# A minibinder against a Vibrio Suppressor of fused domain protein

The target was a Suppressor of fused domain protein from an unclassified Vibrio, possibly a single domain of it.

Target sequence: MRMTDIAANLIKGLGKVPERAERFYLESFAVDVLIFEDRPFKGANSLVTVGVSKLDDRQAELVVVYDPESLNKDTDLSGFTMTYLQHYFLNSKATYGDLFIRSQSVLNGYDFSGVYITSPSYFPDDALLETDGLKFLWLVLLHEKEVEYACDKGVLKLEELLEDMDPDLSDFRRPSMI

The starting design was a 66-residue minibinder: MIIKRRETYPALIFFLVLMEREGVSPEEALEFFDFLLEVMHHHRHHHRHRRRGRYGRYDEEYEEER

This is the structural model for those sequences.
Amino acid sequence: MRMTDIAANLIKGLGKVPERAERFYLESFAVDVLIFEDRPFKGANSLVTVGVSKLDDRQAELVVVYDPESLNKDTDLSGFTMTYLQHYFLNSKATYGDLFIRSQSVLNGYDFSGVYITSPSYFPDDALLETDGLKFLWLVLLHEKEVEYACDKGVLKLEELLEDMDPDLSDFRRPSMI
Amino acid sequence: MIIKRRETYPALIFFLVLMEREGVSPEEALEFFDFLLEVMHHHRHHHRHRRRGRYGRYDEEYEEER
Repeated sequence: MRMTDIAANLIKGLGKVPERAERFYLESFAVDVLIFEDRPFKGANSLVTVGVSKLDDRQAELVVVYDPESLNKDTDLSGFTMTYLQHYFLNSKATYGDLFIRSQSVLNGYDFSGVYITSPSYFPDDALLETDGLKFLWLVLLHEKEVEYACDKGVLKLEELLEDMDPDLSDFRRPSMI
Repeated sequence: MIIKRRETYPALIFFLVLMEREGVSPEEALEFFDFLLEVMHHHRHHHRHRRRGRYGRYDEEYEEER
């Protein structure tokens, strides 16, 4: 699937043109990031990669959902996403259920210790069109105690906890569930 | 390891850059541009609210036809 086709499907499914785009030139390839304000819902923006699916067989693009009012002024989520891509994602077989862990913050200025891949359940069923086997991997930032819970109890228990407590995962100032 | 360069674009400029780099034909580029204009022209504020359950599903969205 061409990057133009991925972008068209995002516009169709999300029902608007993105407010901005960023192109990242990495060592041997380029990846684009599209920002859709107030999607999947009012007060939450989506950061969606276009071009990660061209880099290997996983046919996946990355998604981050964030409340812009919860971010420090100098937060660089696009840069975080590219760092995650280069240093972890491309050197792994990560897909749904994967958990990337650091002993220090994964995002400068925040107390998150891990990045968890889950299904983008904040989006309506037809918003992220998975044409030709394309997948969208939602990157959820987790606090240290949440990471410990997932390591101790398994990701299925983490999913149950997320469903039961239903924290605002777009709120980057959210307290830990545990 | 390194972001060599990053460029930020308004959406319409980005799509022109994207289509040029993918070698999209002029005819196909015009079709895509017409699609973008249609989305922008017919864009209505549709309103979704976070719902509880399964990471907060949205409410039914609505549109007002013109």

The site spanned the target's N-terminal helix, a strand running through A21, R23 and Y25, and loops around F41 and D166. The binder paired its first strand with that target strand, laid two helices alongside, and reached the loops with its C-terminal portion. All structures and effects described here were computed by structure prediction, and none was measured. Each mutant carried substitutions in the binder and was compared with the running best.

## The helices and the paired strand

The first mutant combined F14Y, H43E and H46R. F14 had rested on the target's A21, D32 and L34, H43 had grazed target K16 and its surroundings, and H46 had lain against target R39. In the prediction, these substitutions seemed to favor complex formation strongly, and the mutant became the running best. Y14 kept the ring's packing and added a hydrogen bond to target D32, E43 settled against target K16, and R46 made no lasting contact. A hydroxyl beside a carboxylate and an acid beside a lysine were both plausible gains, though neither was tested alone.

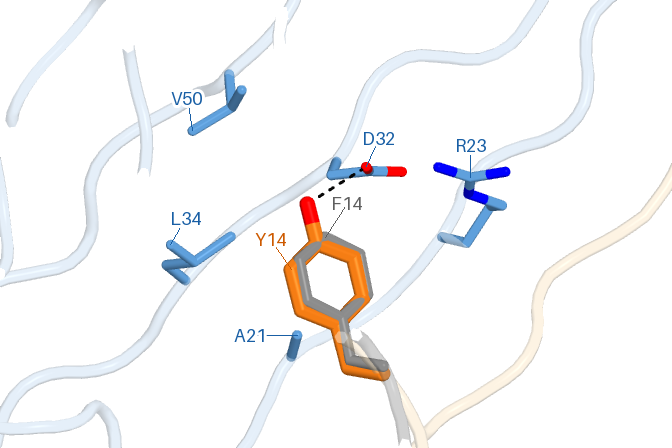
F14Y is shown with target A21, R23, D32 and L34, with the old side chain gray, the new one orange and target residues blue. Here and below, any dashes link polar atoms that lie close in one sampled model; a bond that most other predictions lack is treated as absent in the text.

Next came T8R, M19L and M40E. T8 had packed against target E22, M19 had brushed target T4, and M40 had touched target V17. The predicted effect was favorable for binding, and all three were carried forward. L19 and E40 kept their predecessors' contacts, R8 only skimmed target A21 and E22, and binder K4 gained a salt bridge to target E27. Extra positive charge beside this acidic strand may have helped, but the contacts gave no clear explanation.

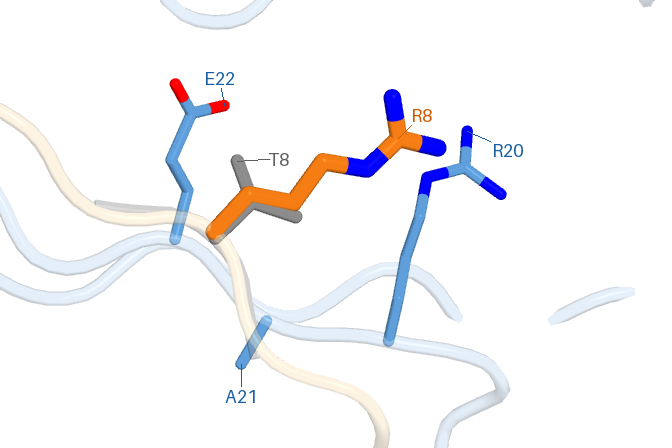
T8R is shown with target R20, A21 and E22.

## The distal loop

E40I was paired with Y55M. E40 had touched target V17, while Y55 had lain among target W138, E159, L162, E163 and L169, hydrogen-bonding to E159. The mutant was classed as affinity-neutral in the prediction and was not kept. I40 still met target V17, but M55 reached only target E163. The tyrosine's many contacts apparently contributed little, unless the isoleucine offset their loss.

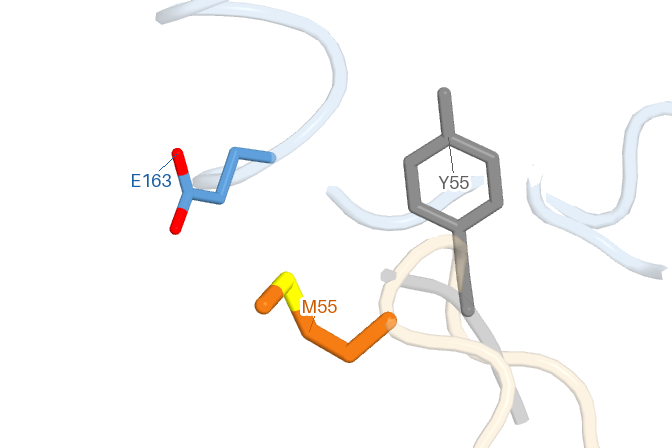
Y55M is shown with target E163, with the old binder laid onto the new pose.

## Around the target's N-terminal helix

R21E and E22D altered the end of the binder's first helix. R21 had stood near the like charge of target R23, and binder E22 had touched target T4 and hydrogen-bonded to the backbone of M3. Predicted affinity improved, and this mutant became the running best. E21 made only slight contact with target R23, while D22 hydrogen-bonded to both the backbone and side chain of target T4. Relief of repulsion was a likely benefit, and aspartate also suits the exposed backbone amides at the start of a helix.

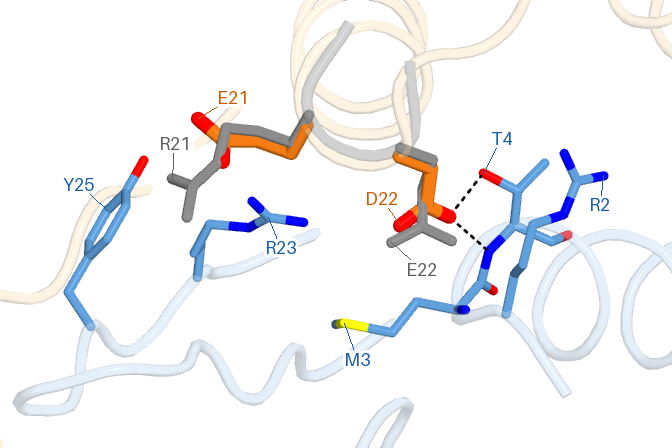
E22D and R21E are shown with target R2, M3, T4, R23 and Y25.

Another mutant carried R5D, L30A and F35W. R5 had paired with target Y25 through its backbone, L30 had no stable target contact, and F35 had covered target A8, I11 and K12. What this variant did to predicted binding was reduce it, so it was set aside. D5 and W35 kept the same partners and A30 remained out of contact, although binder Y9 lost a hydrogen bond to target Y25. An acid on the strand, a bulkier ring or weakened internal packing could each have been responsible.

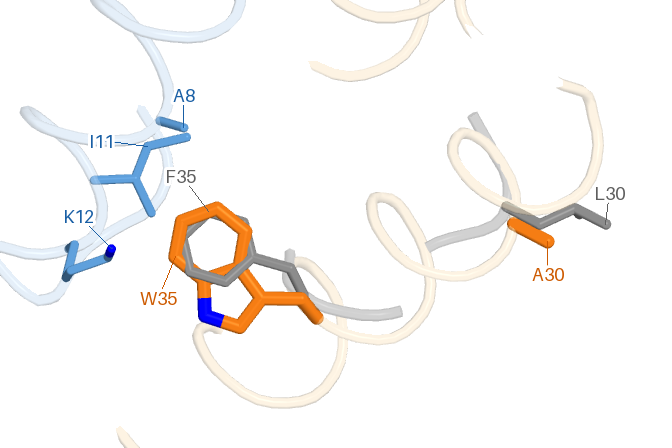
F35W and L30A are shown with target A8, I11 and K12.

F35W appeared again with V17E. Binder V17 had packed against target R23, and F35 against the target helix as before. Modelled recognition of the target was poorer than in the running best. W35 again reached no new partner, and E17 lost the valine's contact, although binder E21 formed a salt bridge with target R23. The shared tryptophan was a suspect in both declines, but it was never isolated.

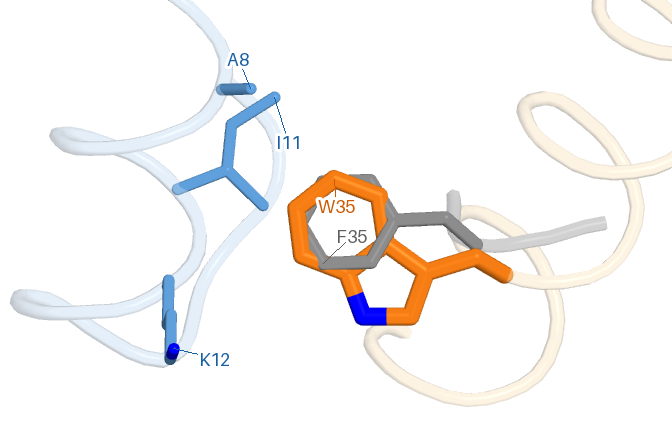
F35W is shown with target A8, I11 and K12.

## The outer loop and the strand's charges

I2M, L18S and R52Y were introduced together. I2 had grazed the target near Y25 and Q86, L18 had packed on target M3 and T4, and R52 had lain on target F41 while forming a salt bridge with D168. The substitutions seemed to disfavor the modelled complex and were dropped. M2 remained peripheral, S18 scarcely reached the leucine's partners, and Y52 lost the salt bridge and most contact with target F41. Lost nonpolar packing at position 18 was one likely cost.

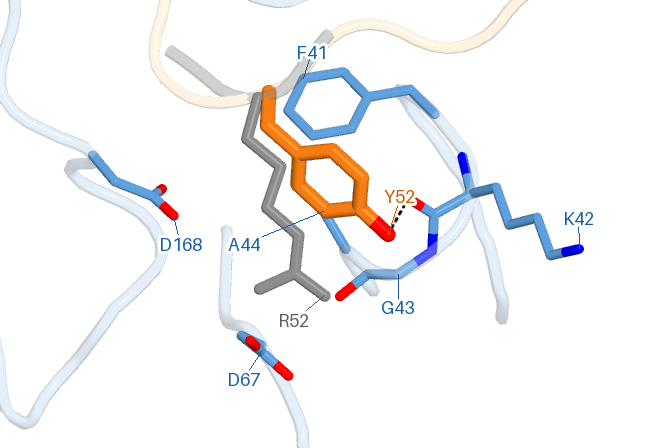
R52Y is shown with target F41, K42, D67 and D168.

K4R was then combined with R52F. K4 had paired with the backbone of target Y25 and touched E27, and R52 had engaged target F41 and D168. The computed effect was neutral for binding, leaving the running best in place. R4 formed a salt bridge with target E27, while F52 merely brushed target D166. Either the bridge from position 52 mattered little or the new one compensated, so its loss alone was a weak explanation for the preceding decline.

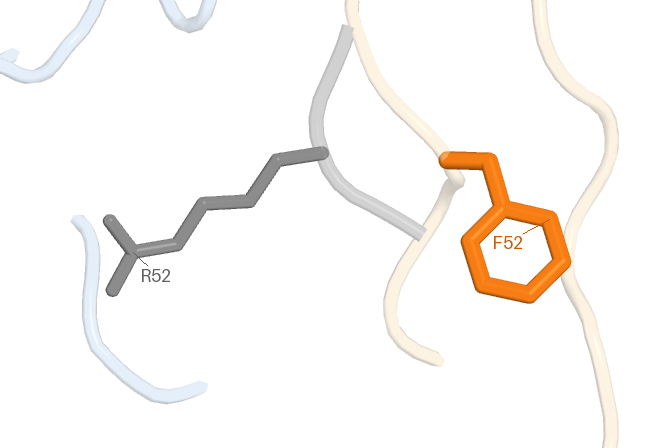
R52F is shown with the old binder laid onto the new pose and no target residue near enough to draw.

K4R recurred with R6S and V39H. K4 had met target Y25 and E27, R6 had formed salt bridges with target E22 and D76 while packing on F24, and V39 had nestled among target I11, G15, K16 and V17. The prediction classed this mutant as affinity-reducing. R4 again bridged to target E27, S6 offered a hydrogen bond to target E22 in place of the salt bridges, and H39 lost target K16 and V17. Because K4R had appeared in a neutral mutant, the other two substitutions were the likelier causes.

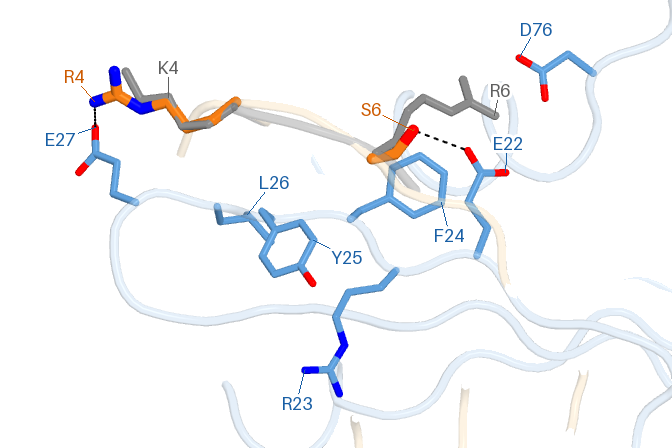
R6S and K4R are shown with target E22, F24, Y25, E27 and D76.

## The helix tip and the periphery

The next mutant contained L12Y, D22E and H47R. L12 and H47 had made no persistent contact, whereas D22 had hydrogen-bonded to target T4. Predicted affinity was essentially unchanged, and the mutant was not adopted. Y12 and R47 stayed clear of the target, and binder E22 hydrogen-bonded to target M3 and T4. Either acid appeared to serve here, which pointed tentatively to R21E as the source of the earlier gain.

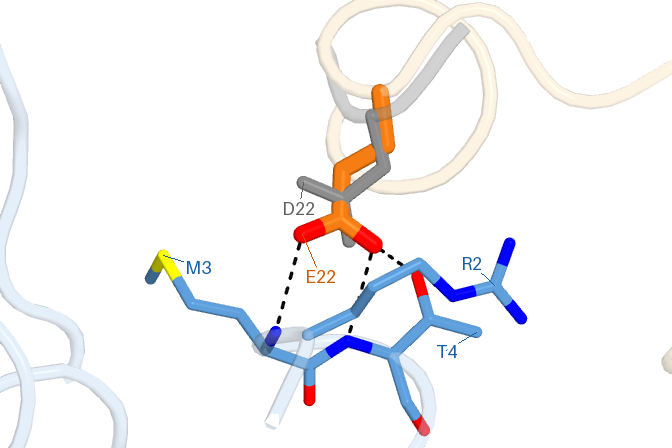
D22E is shown with target R2, M3 and T4.

R51A and E61V replaced two residues that had no regular partner on the target. What the variant did to computed binding was essentially nothing, and the running best stood. A51 grazed target F41 and V61 stayed out of contact, as might be expected of positions outside the main interface.

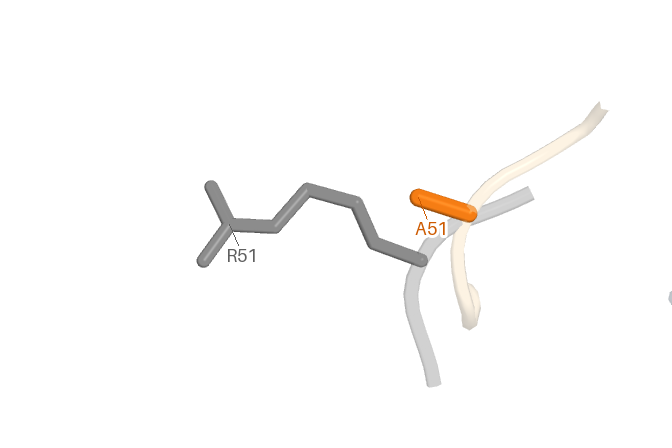
R51A is shown with no target residue near enough to draw.

## The helical face and its flanks

E7D, Y14F and L36P touched the strand and both helices. E7 had paired with the backbone of target R23 and packed on Y25, Y14 had hydrogen-bonded to target D32, and L36 had contacted target I11 and V17. Predicted recognition was far poorer than in the running best. The binder could not be placed reliably, so no new contacts could be read. Proline probably disrupted the second helix, since phenylalanine at position 14 had been compatible with the starting complex.

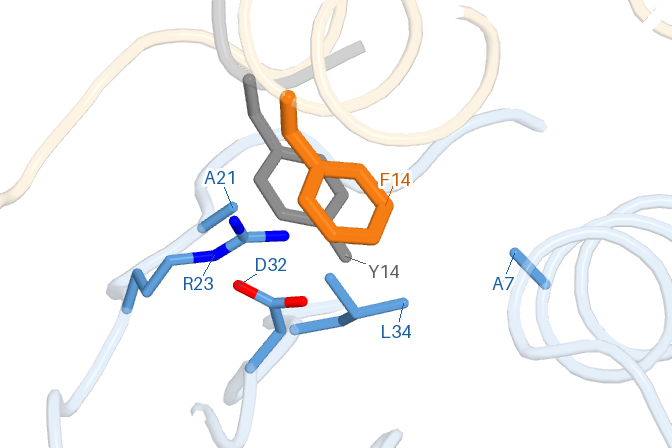
Y14F is shown with target A21, R23, D32 and L34.

E28L, F32I and Y55I followed. E28 had formed a salt bridge with target R2, F32 had packed on target T4 and A8, and Y55 at this stage had rested only on target L162. The substitutions seemed to disfavor complex formation strongly in the model. L28 and I32 both lost contact, and I55 only skimmed target S121, W138 and L169. Since methionine had been tolerated at position 55, the loosened grip on the target's N-terminal helix was the likelier cause.

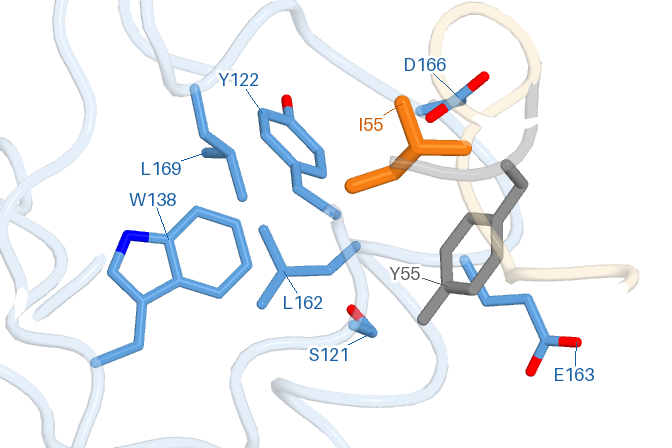
Y55I is shown with target S121, W138, L162 and L169.

L19M was paired with D22I. L19 had brushed target T4, and D22 had hydrogen-bonded to it. The predicted effect was highly unfavorable for binding, and no dependable arrangement of the complex emerged. Methionine had occupied position 19 in the starting design, so suspicion fell on isoleucine, whose side chain cannot accept the hydrogen bonds that both acids had made.

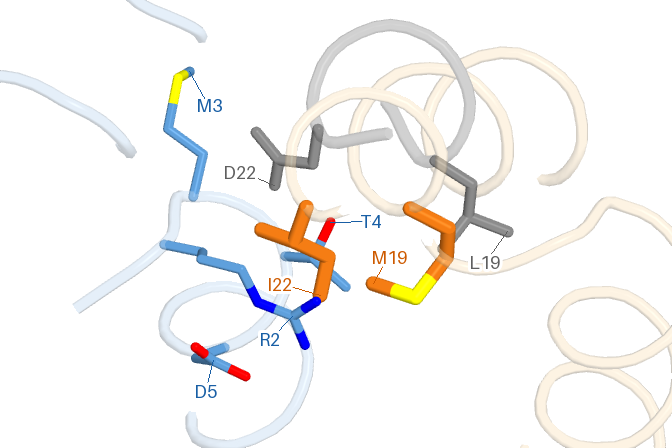
D22I and L19M are shown with target R2, M3, T4 and D5, with the variant laid onto the earlier design's pose.

I3S and L18F changed two aliphatic residues. I3 had packed against target F24, L26 and M82, and L18 against target M3 and T4. The mutant was classed as strongly affinity-reducing in the prediction. S3 lost its hold, and binder M1 lost contacts with target L26, L85 and Q86. F18 kept the leucine's partners and added target R23. Loss of the N-terminal hydrophobic anchor seemed the simpler explanation, though crowding by the ring could not be excluded.

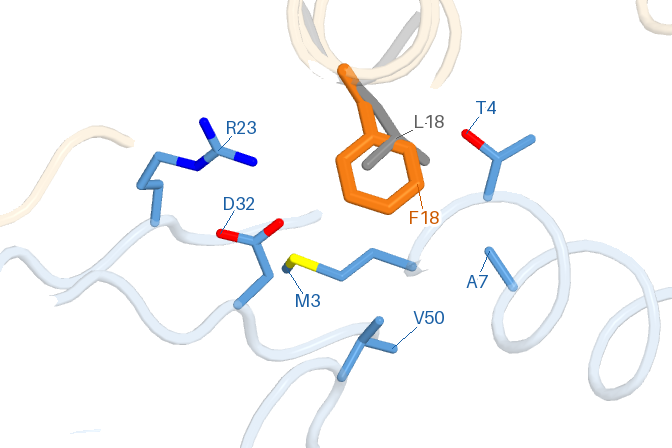
L18F is shown with target M3, T4, A7 and R23.

R8K, Y14D and L18K were made together. R8 had by now formed a salt bridge with target E22, Y14 had covered target A21, D32 and L34, and L18 had met target M3 and T4. Predicted affinity was greatly reduced, and the binder's position was too uncertain to assign contacts. R8K preserved charge, whereas the other two put charges into a largely nonpolar face, with D14 presumably facing the like charge of target D32.

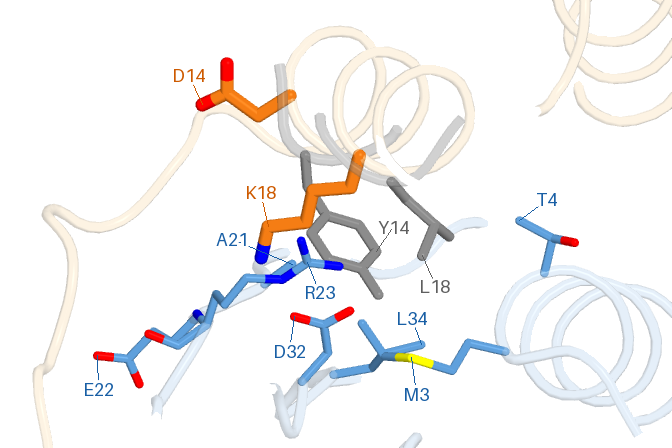
L18K and Y14D are shown with target M3, T4, A21, R23, D32 and L34.

## What the target asks of a binder

The best design overall was the mutant that introduced R21E and E22D, which also retained F14Y, H43E, H46R, T8R, M19L and M40E. Its interface was modelled with confidence, and its predicted binding was far better than that of the start.

Final sequence: MIIKRRERYPALIYFLVLLEEDGVSPEEALEFFDFLLEVEHHERHRHRHRRRGRYGRYDEEYEEER

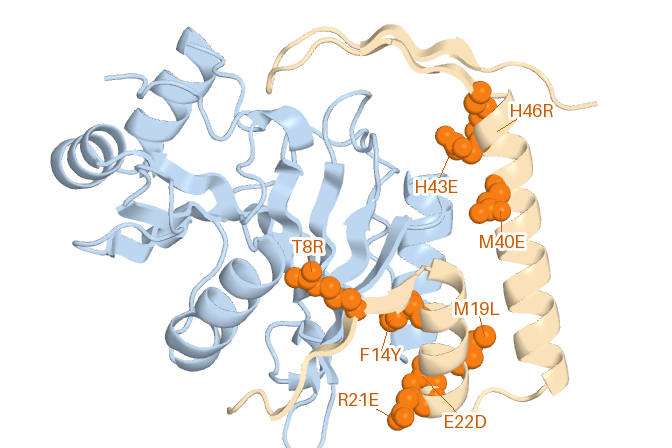
The final complex is shown with the target pale blue, the binder pale orange and side chains that differ from the start as orange spheres.

With every substitution tested in company, the preferences at single positions remained inferences. The predictions favored a binder strand paired with target A21 to Y25, anchored by hydrophobic I3 and bearing positive side chains at positions 4, 6 and 8 toward the target's acids. On the binder's helices they favored tyrosine at 14 beside target D32, and nonpolar L18, F32, F35, L36 and V39 against the target's N-terminal helix and the loop after it. They also favored acids at binder positions 22, 28 and 43, facing target T4, R2 and K16, and glutamate over arginine at 21, near target R23.

The predictions argued against mutants that put charges at binder positions 14 and 18, a hydrophobe at 22, proline in the second helix, tryptophan at 35, or serine at 3, 6 or 18. Peripheral binder positions 12, 47, 51 and 61 appeared tolerant, and the loop contacts at 52 and 55 seemed to matter less than the strand and helices.